Side-chain variants of a nanobody modelled against an IS66 transposase

The target was transposase IS66 from Eubacteriales, with the sequence: MDEKFTSFLNDIPVSLHGFVLELDESLIKKGCKREIKTAKSGFVTSYLSAKTGKTLLNYVFRKTGVKMRIYAANVASYDVLLNEFPDKMKKEIVKAGECKKLTGGNCSPTCPAGYTFTMDGVEYKKCRSTAFFHDLNEESSHYIWKLIEAEVLA

The starting nanobody, numbered sequentially along the chain, was: ELQLVESGGGLVQAGGSLTVSCAASGDTFSDYGMGWSRQAPGKERELVAEILVLGPKYYADTVKGRFTISRDNAKNTLYLQMNSLKPEDTAMYYCAALRYNPRRGLIYHWGQGTQVTVSG

All structures and effects were computed rather than measured, by comparing the predicted interfaces of the variants.

Step 1. The starting design, serving as the baseline, received L to Q at position 52 and L to Y at position 106, and predicted binding was greatly reduced. Binder L52 had rested against target W145, K146 and E149, and binder L106 against target Y78 and L81. The variant could not be placed reliably on the target. Because both hydrophobic contacts were altered at once, the loss could not be assigned to either, and the pair was discarded.

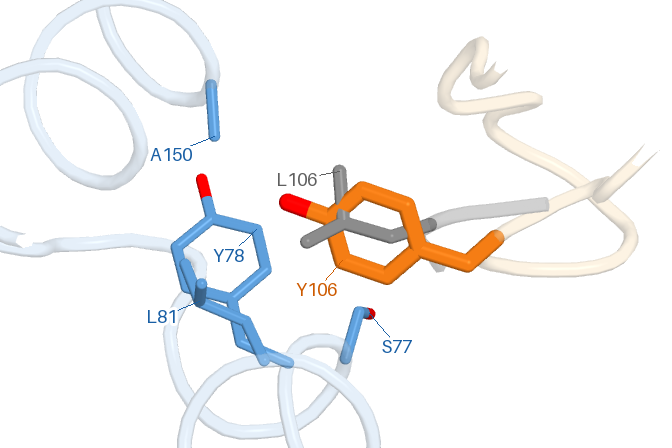
L to Y at position 106 is overlaid on the earlier pose near target S77, Y78, L81 and A150, with the old side chain gray, the new one orange and target residues blue. Here and below, any dashes link polar atoms that lie close in one sampled model; the discussion ignores those that don't recur across predictions.

Step 2. The swap of G to A at position 33 was predicted to be severely damaging. Binder G33, in CDR1, had no persistent contact with the target, so lost contacts did not explain why the variant lacked a dependable binding mode. Possibly there was no room for a methyl group, or the loop needed the backbone freedom of glycine. Glycine was retained.

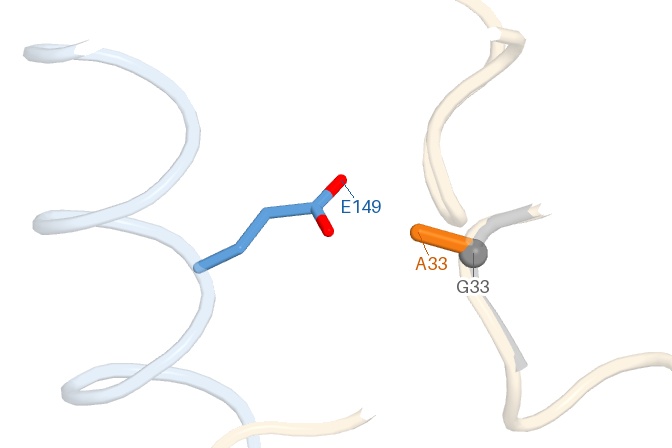
G to A at position 33 is superimposed on the earlier pose, with target E149.

Step 3. With L to F at position 98, predicted affinity was much higher. The leucine in CDR3 had only grazed target K146, whereas the phenylalanine lay against it, plausibly because a broad ring covers the aliphatic part of a lysine well. Binder P56 and Y108 gained packing against target E22 and E84, respectively, and binder P102 formed a backbone hydrogen bond to target S77. Binder L54 and L106 lost touch with target S26 and Y78, respectively. This variant became the baseline.

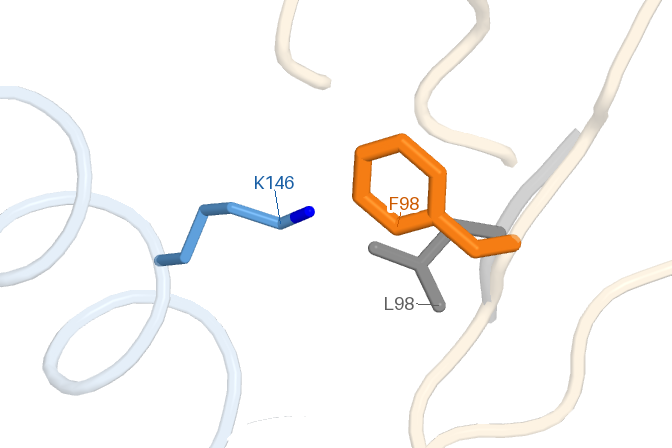
L to F at position 98 is shown beside target K146.

Step 4. Combining L to N at position 52 with Y to F at position 58 was computed to be highly unfavorable. In CDR2, L52 had covered target W145, K146 and E149, while Y58 had met target H142. No credible complex emerged, and the baseline stood. A short, polar asparagine seemed a poor substitute for leucine against a tryptophan, although this step alone did not separate the swaps.

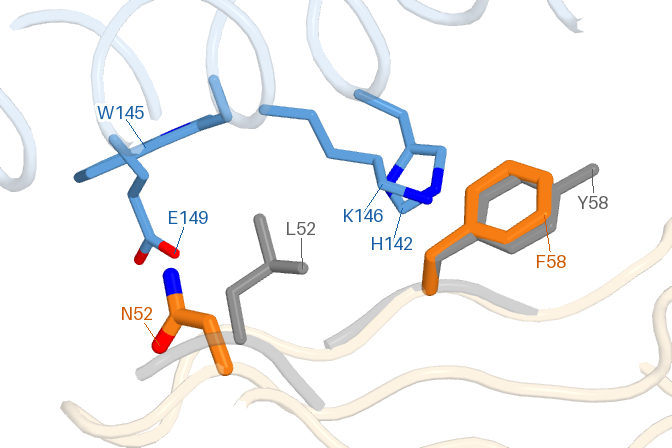
L to N at position 52 and Y to F at position 58 are overlaid on the earlier pose, with target H142, W145, K146 and E149.

Step 5. A variant with only L to Y at position 52 was predicted to bind far more weakly. Its orientation on the target was uncertain, and it was set aside. Leucine had fitted against target W145 and the stems of K146 and E149, a stretch of helix where the longer, rigid tyrosine may have been too bulky or its hydroxyl poorly accommodated.

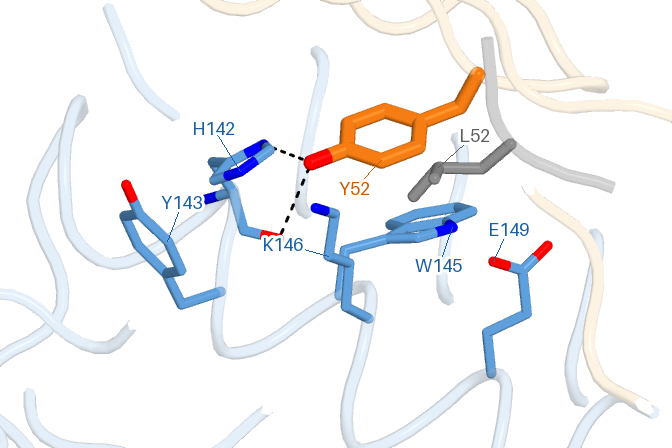
L to Y at position 52 is shown among target H142, Y143, W145, K146 and E149.

Step 6. After L to F at position 52, predicted binding was sharply reduced. Again, no well-defined arrangement replaced the leucine's contacts with target W145, K146 and E149. Since phenylalanine lacks the hydroxyl of tyrosine, ring size or shape was the likelier problem in both cases. Hydrophobicity alone appeared insufficient, and leucine stayed.

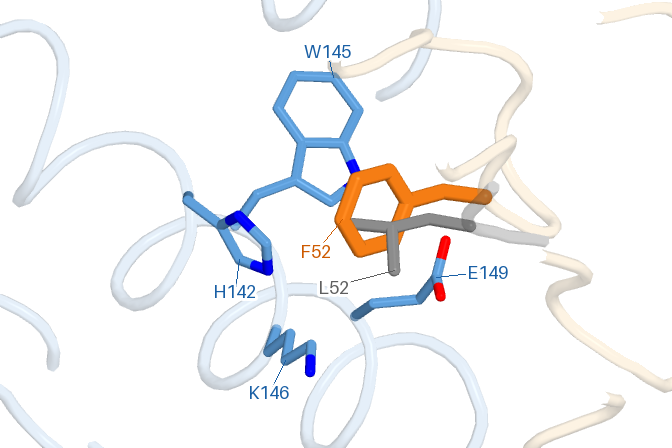
L to F at position 52 is shown with target H142, W145, K146 and E149.

Step 7. Pairing L to D at position 52 with V to Y at position 53 gave much lower predicted affinity. Binder V53 had made a backbone hydrogen bond to target E149 and touched target L153, but the variant had no trustworthy placement. Aspartate would put a negative charge near target E149 in place of the leucine's hydrophobic surface, and tyrosine might crowd the helix. Either could have been responsible, and neither was kept.

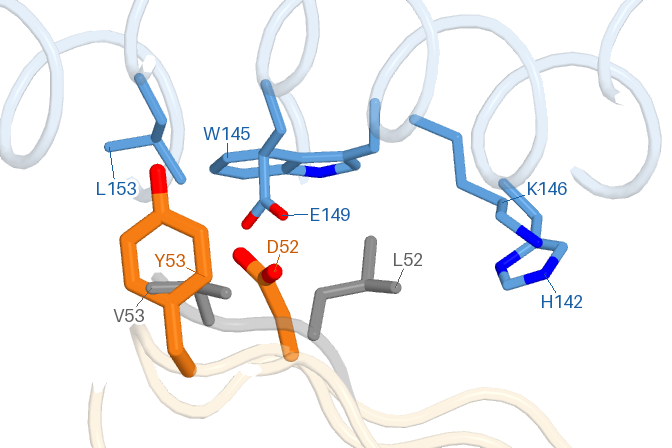
L to D at position 52 and V to Y at position 53 are laid onto the earlier pose, with target W145, K146, E149 and L153.

Step 8. Two swaps, Y to S at position 58 and Y to S at position 100, were together predicted to be very damaging. Binder Y58 had leaned on target H142, and binder Y100 on target A150. Serine could probably reach neither surface as the rings had, and the complex was no longer modelled with confidence. The separate costs were unresolved, and both tyrosines remained.

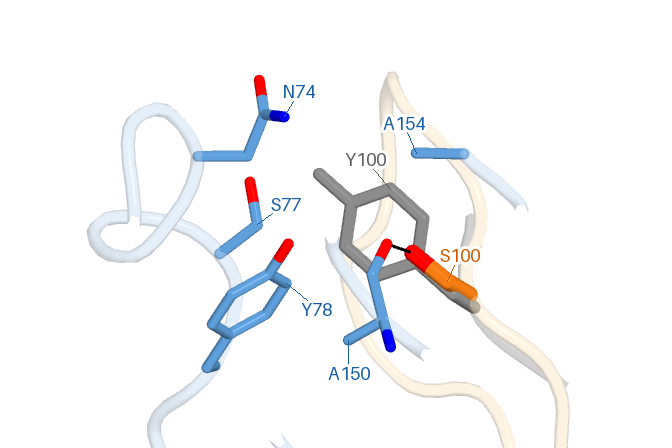
Y to S at position 100 is shown near target N74, S77, Y78, A150 and A154.

Step 9. With R to Y at position 103 and L to Y at position 106, predicted binding was improved. Binder L106 had contacted only target L81, whereas Y106 spanned target Y78, L81 and A150 and formed a backbone-to-backbone hydrogen bond with target S77. Binder P102 lost its own bond to that serine, and Y103 made no lasting contact where arginine had brushed it. The ring at 106 appeared to bridge two target helices, which also cast suspicion on the glutamine in step 1. Both swaps entered the baseline.

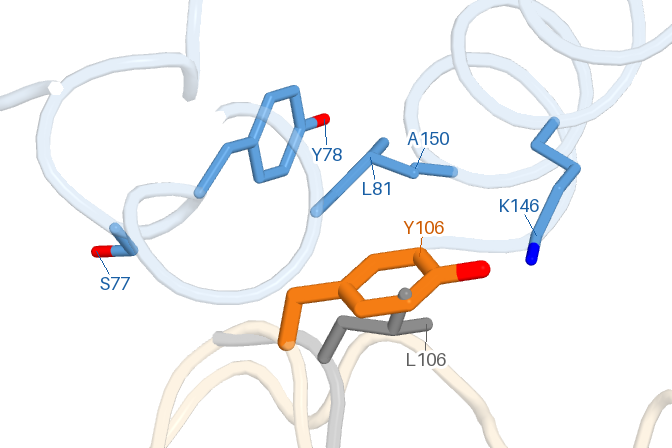
L to Y at position 106 is shown with target S77, Y78, L81, K146 and A150.

Step 10. The swap of P to W at position 56 was computed to be unfavorable. Proline in CDR2 had touched target E22 and W145; tryptophan kept these and extended to target G18 and F19. Binder L54 regained target S26, and packing against target E149 passed from binder L52 to V53. The wider contact did not explain the decline, which may have reflected the loss of proline's restraint on the loop. Proline was kept.

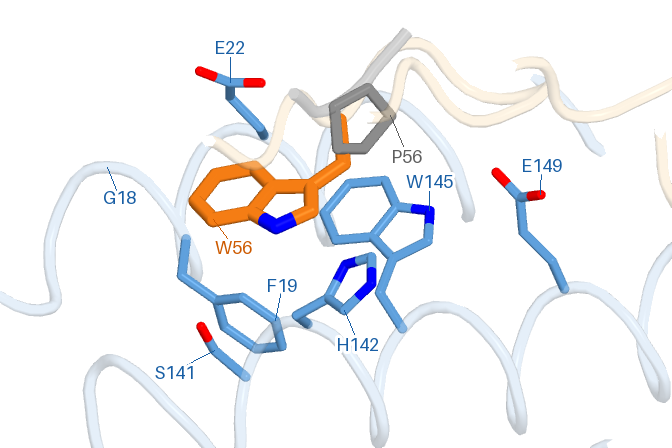
P to W at position 56 is shown near target G18, F19, E22 and W145.

Step 11. Reverting Y to R at position 103 left predicted binding essentially unchanged. Neither side chain engaged the target consistently, although binder V53 replaced L52 in packing against target E149. The reversion showed that the computed gain in step 9 had come from binder Y106. The baseline continued with Y103.

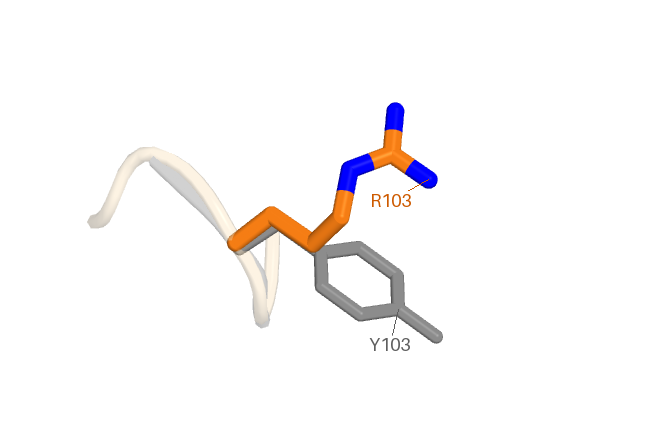
Y to R at position 103 is shown, with no target residue close enough to be drawn.

Step 12. The variant carrying Y to V at position 100 and Y to I at position 106 was predicted to bind much more weakly. Binder Y100 had reached target N74, Y78, A150 and A154, of which valine retained only A150. Isoleucine kept target L81 but lost Y78, A150 and the backbone bond to S77. Binder V53 gained packing against target E149, yet the smaller, branched side chains apparently left too much of the surface under CDR3 uncovered. Both swaps were dropped.

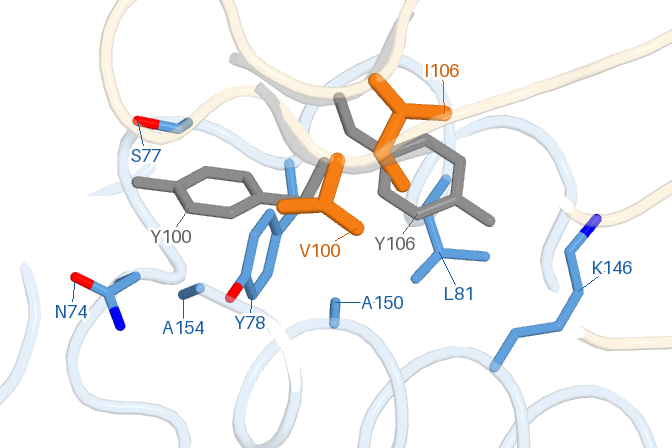
Y to V at position 100 and Y to I at position 106 are shown with target N74, S77, Y78, L81, A150 and A154.

Step 13. Following G to M at position 105 and Y to W at position 106, predicted affinity was lower. Glycine had scarcely met target S77, whereas methionine took over the backbone bond to it and lay along target S77, Y78 and D79. Tryptophan kept target L81 but exchanged Y78 and A150 for V80 and K146. The larger ring may have fitted less well, or the loop may have needed its glycine. The baseline was unaltered.

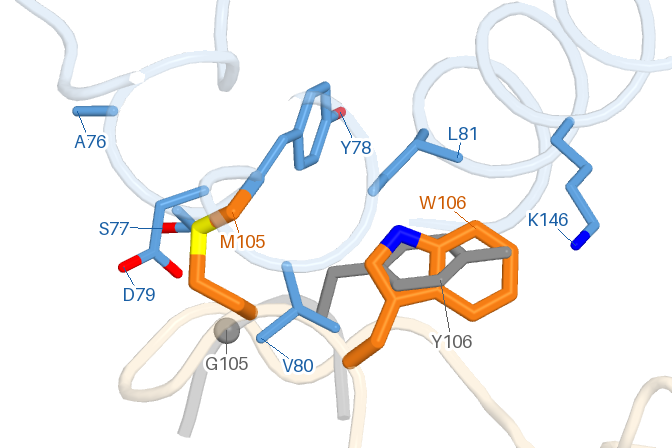
G to M at position 105 and Y to W at position 106 are shown with target S77, Y78, D79, V80, L81 and K146.

Step 14. Introducing L to K at position 54 with G to T at position 105 was computed to be strongly unfavorable. Binder L54 had sat against target W145 and E149, with a backbone hydrogen bond to the latter, while binder G105 had skimmed target S77. The variant found no convincing position and was not pursued. Lysine may have been repelled by nearby target K30, or threonine may have strained CDR3, but neither effect was isolated.

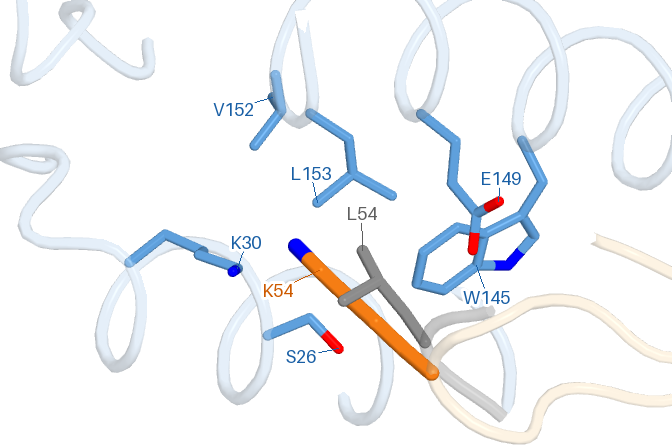
L to K at position 54 is superimposed on the earlier pose, with target S26, K30, W145 and E149.

Step 15. The swap of Y to F at position 100 was predicted to be tolerated, with little net effect. Phenylalanine preserved the contacts with target N74, Y78, A150 and A154 and added S77, while packing against target E149 shifted from binder L52 to V53. The hydroxyl therefore seemed dispensable, but the baseline kept tyrosine.

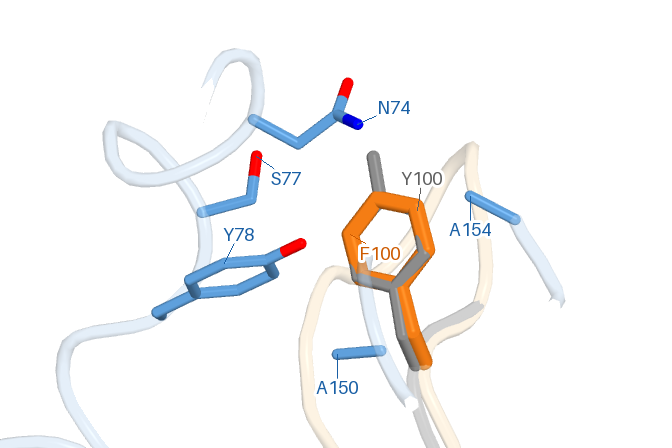
Y to F at position 100 is shown among target N74, S77, Y78, A150 and A154.

Step 16. Made alone, Y to F at position 58 was predicted to be advantageous. Tyrosine had contacted only target H142, whereas phenylalanine also met target S141 and W145. Removing the hydroxyl probably let the ring settle against the helix without burying a polar group. The swap joined the baseline, and its result implicated the asparagine at position 52 in step 4.

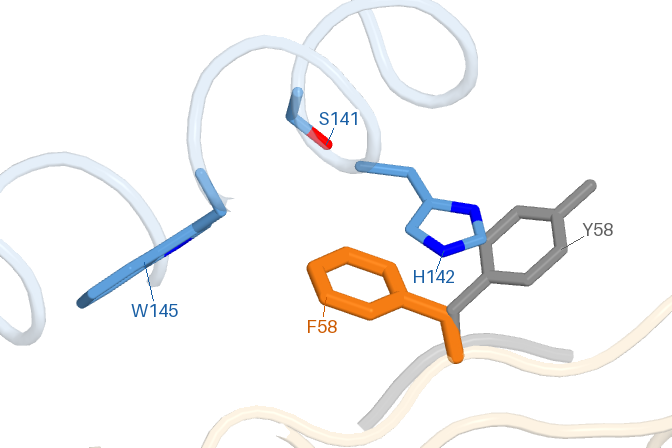
Y to F at position 58 is shown beside target S141, H142 and W145.

Step 17. With E to D at position 50 and Y to L at position 100, predicted affinity was about the same. The shorter aspartate in CDR2 maintained the hydrogen bond and packing with target H142 and the salt bridge to target K146. Leucine retained target Y78 but lost N74, S77, A150 and A154, and the contacts did not explain why this cost so little. The result suggested that the loss in step 12 owed more to position 106, or to the particular shape of valine. Neither swap was adopted.

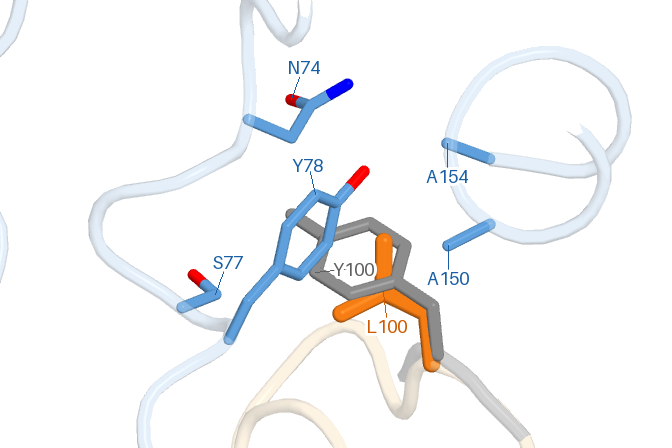
Y to L at position 100 is shown with target N74, S77, Y78, A150 and A154.

The best design was that of step 16, which was predicted to bind far more tightly than the start and had a confidently modelled interface. It carried Y to F at position 58, L to F at position 98, R to Y at position 103 and L to Y at position 106.

Its sequence was: ELQLVESGGGLVQAGGSLTVSCAASGDTFSDYGMGWSRQAPGKERELVAEILVLGPKFYADTVKGRFTISRDNAKNTLYLQMNSLKPEDTAMYYCAAFRYNPYRGYIYHWGQGTQVTVSG

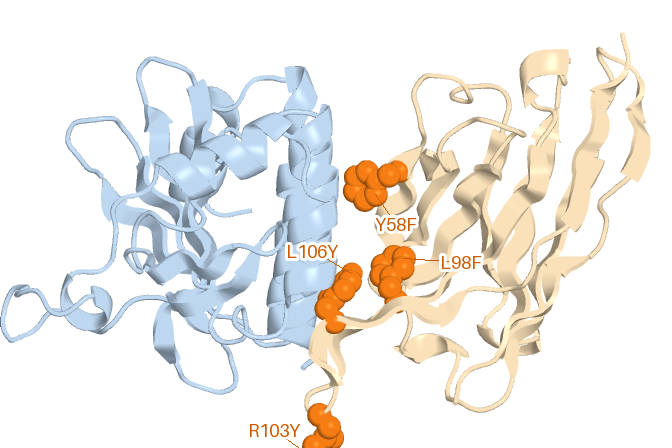
The whole final complex is shown with the target pale blue, the binder pale orange and the side chains that differ from the start as orange spheres.

Overall, the predictions favored a binder whose CDR2 fitted closely against the target helix bearing H142, W145, K146 and E149. This meant leucine at binder position 52, proline at 56 and phenylalanine at 58, with an acidic residue at 50 to pair with target K146. Binder V53 and L54 supplied hydrophobic packing and backbone hydrogen bonds to target E149. In CDR3, the preferred residues were phenylalanine at 98, against target K146, and tyrosine at 106, across target Y78, L81 and A150. Position 100 accepted tyrosine, phenylalanine or, alongside D50, leucine, while 103 mattered little. Binder Y108 hydrogen-bonded to target E84 and K146, and framework K64 formed a salt bridge with target E138, although neither was varied.

The predictions disfavored aromatic residues at binder position 52, and probably polar ones too, as well as alanine at 33 and tryptophan at 56. They also argued against shrinking two interface rings together and, less certainly, against replacing binder L54 or G105, which were changed only alongside other swaps.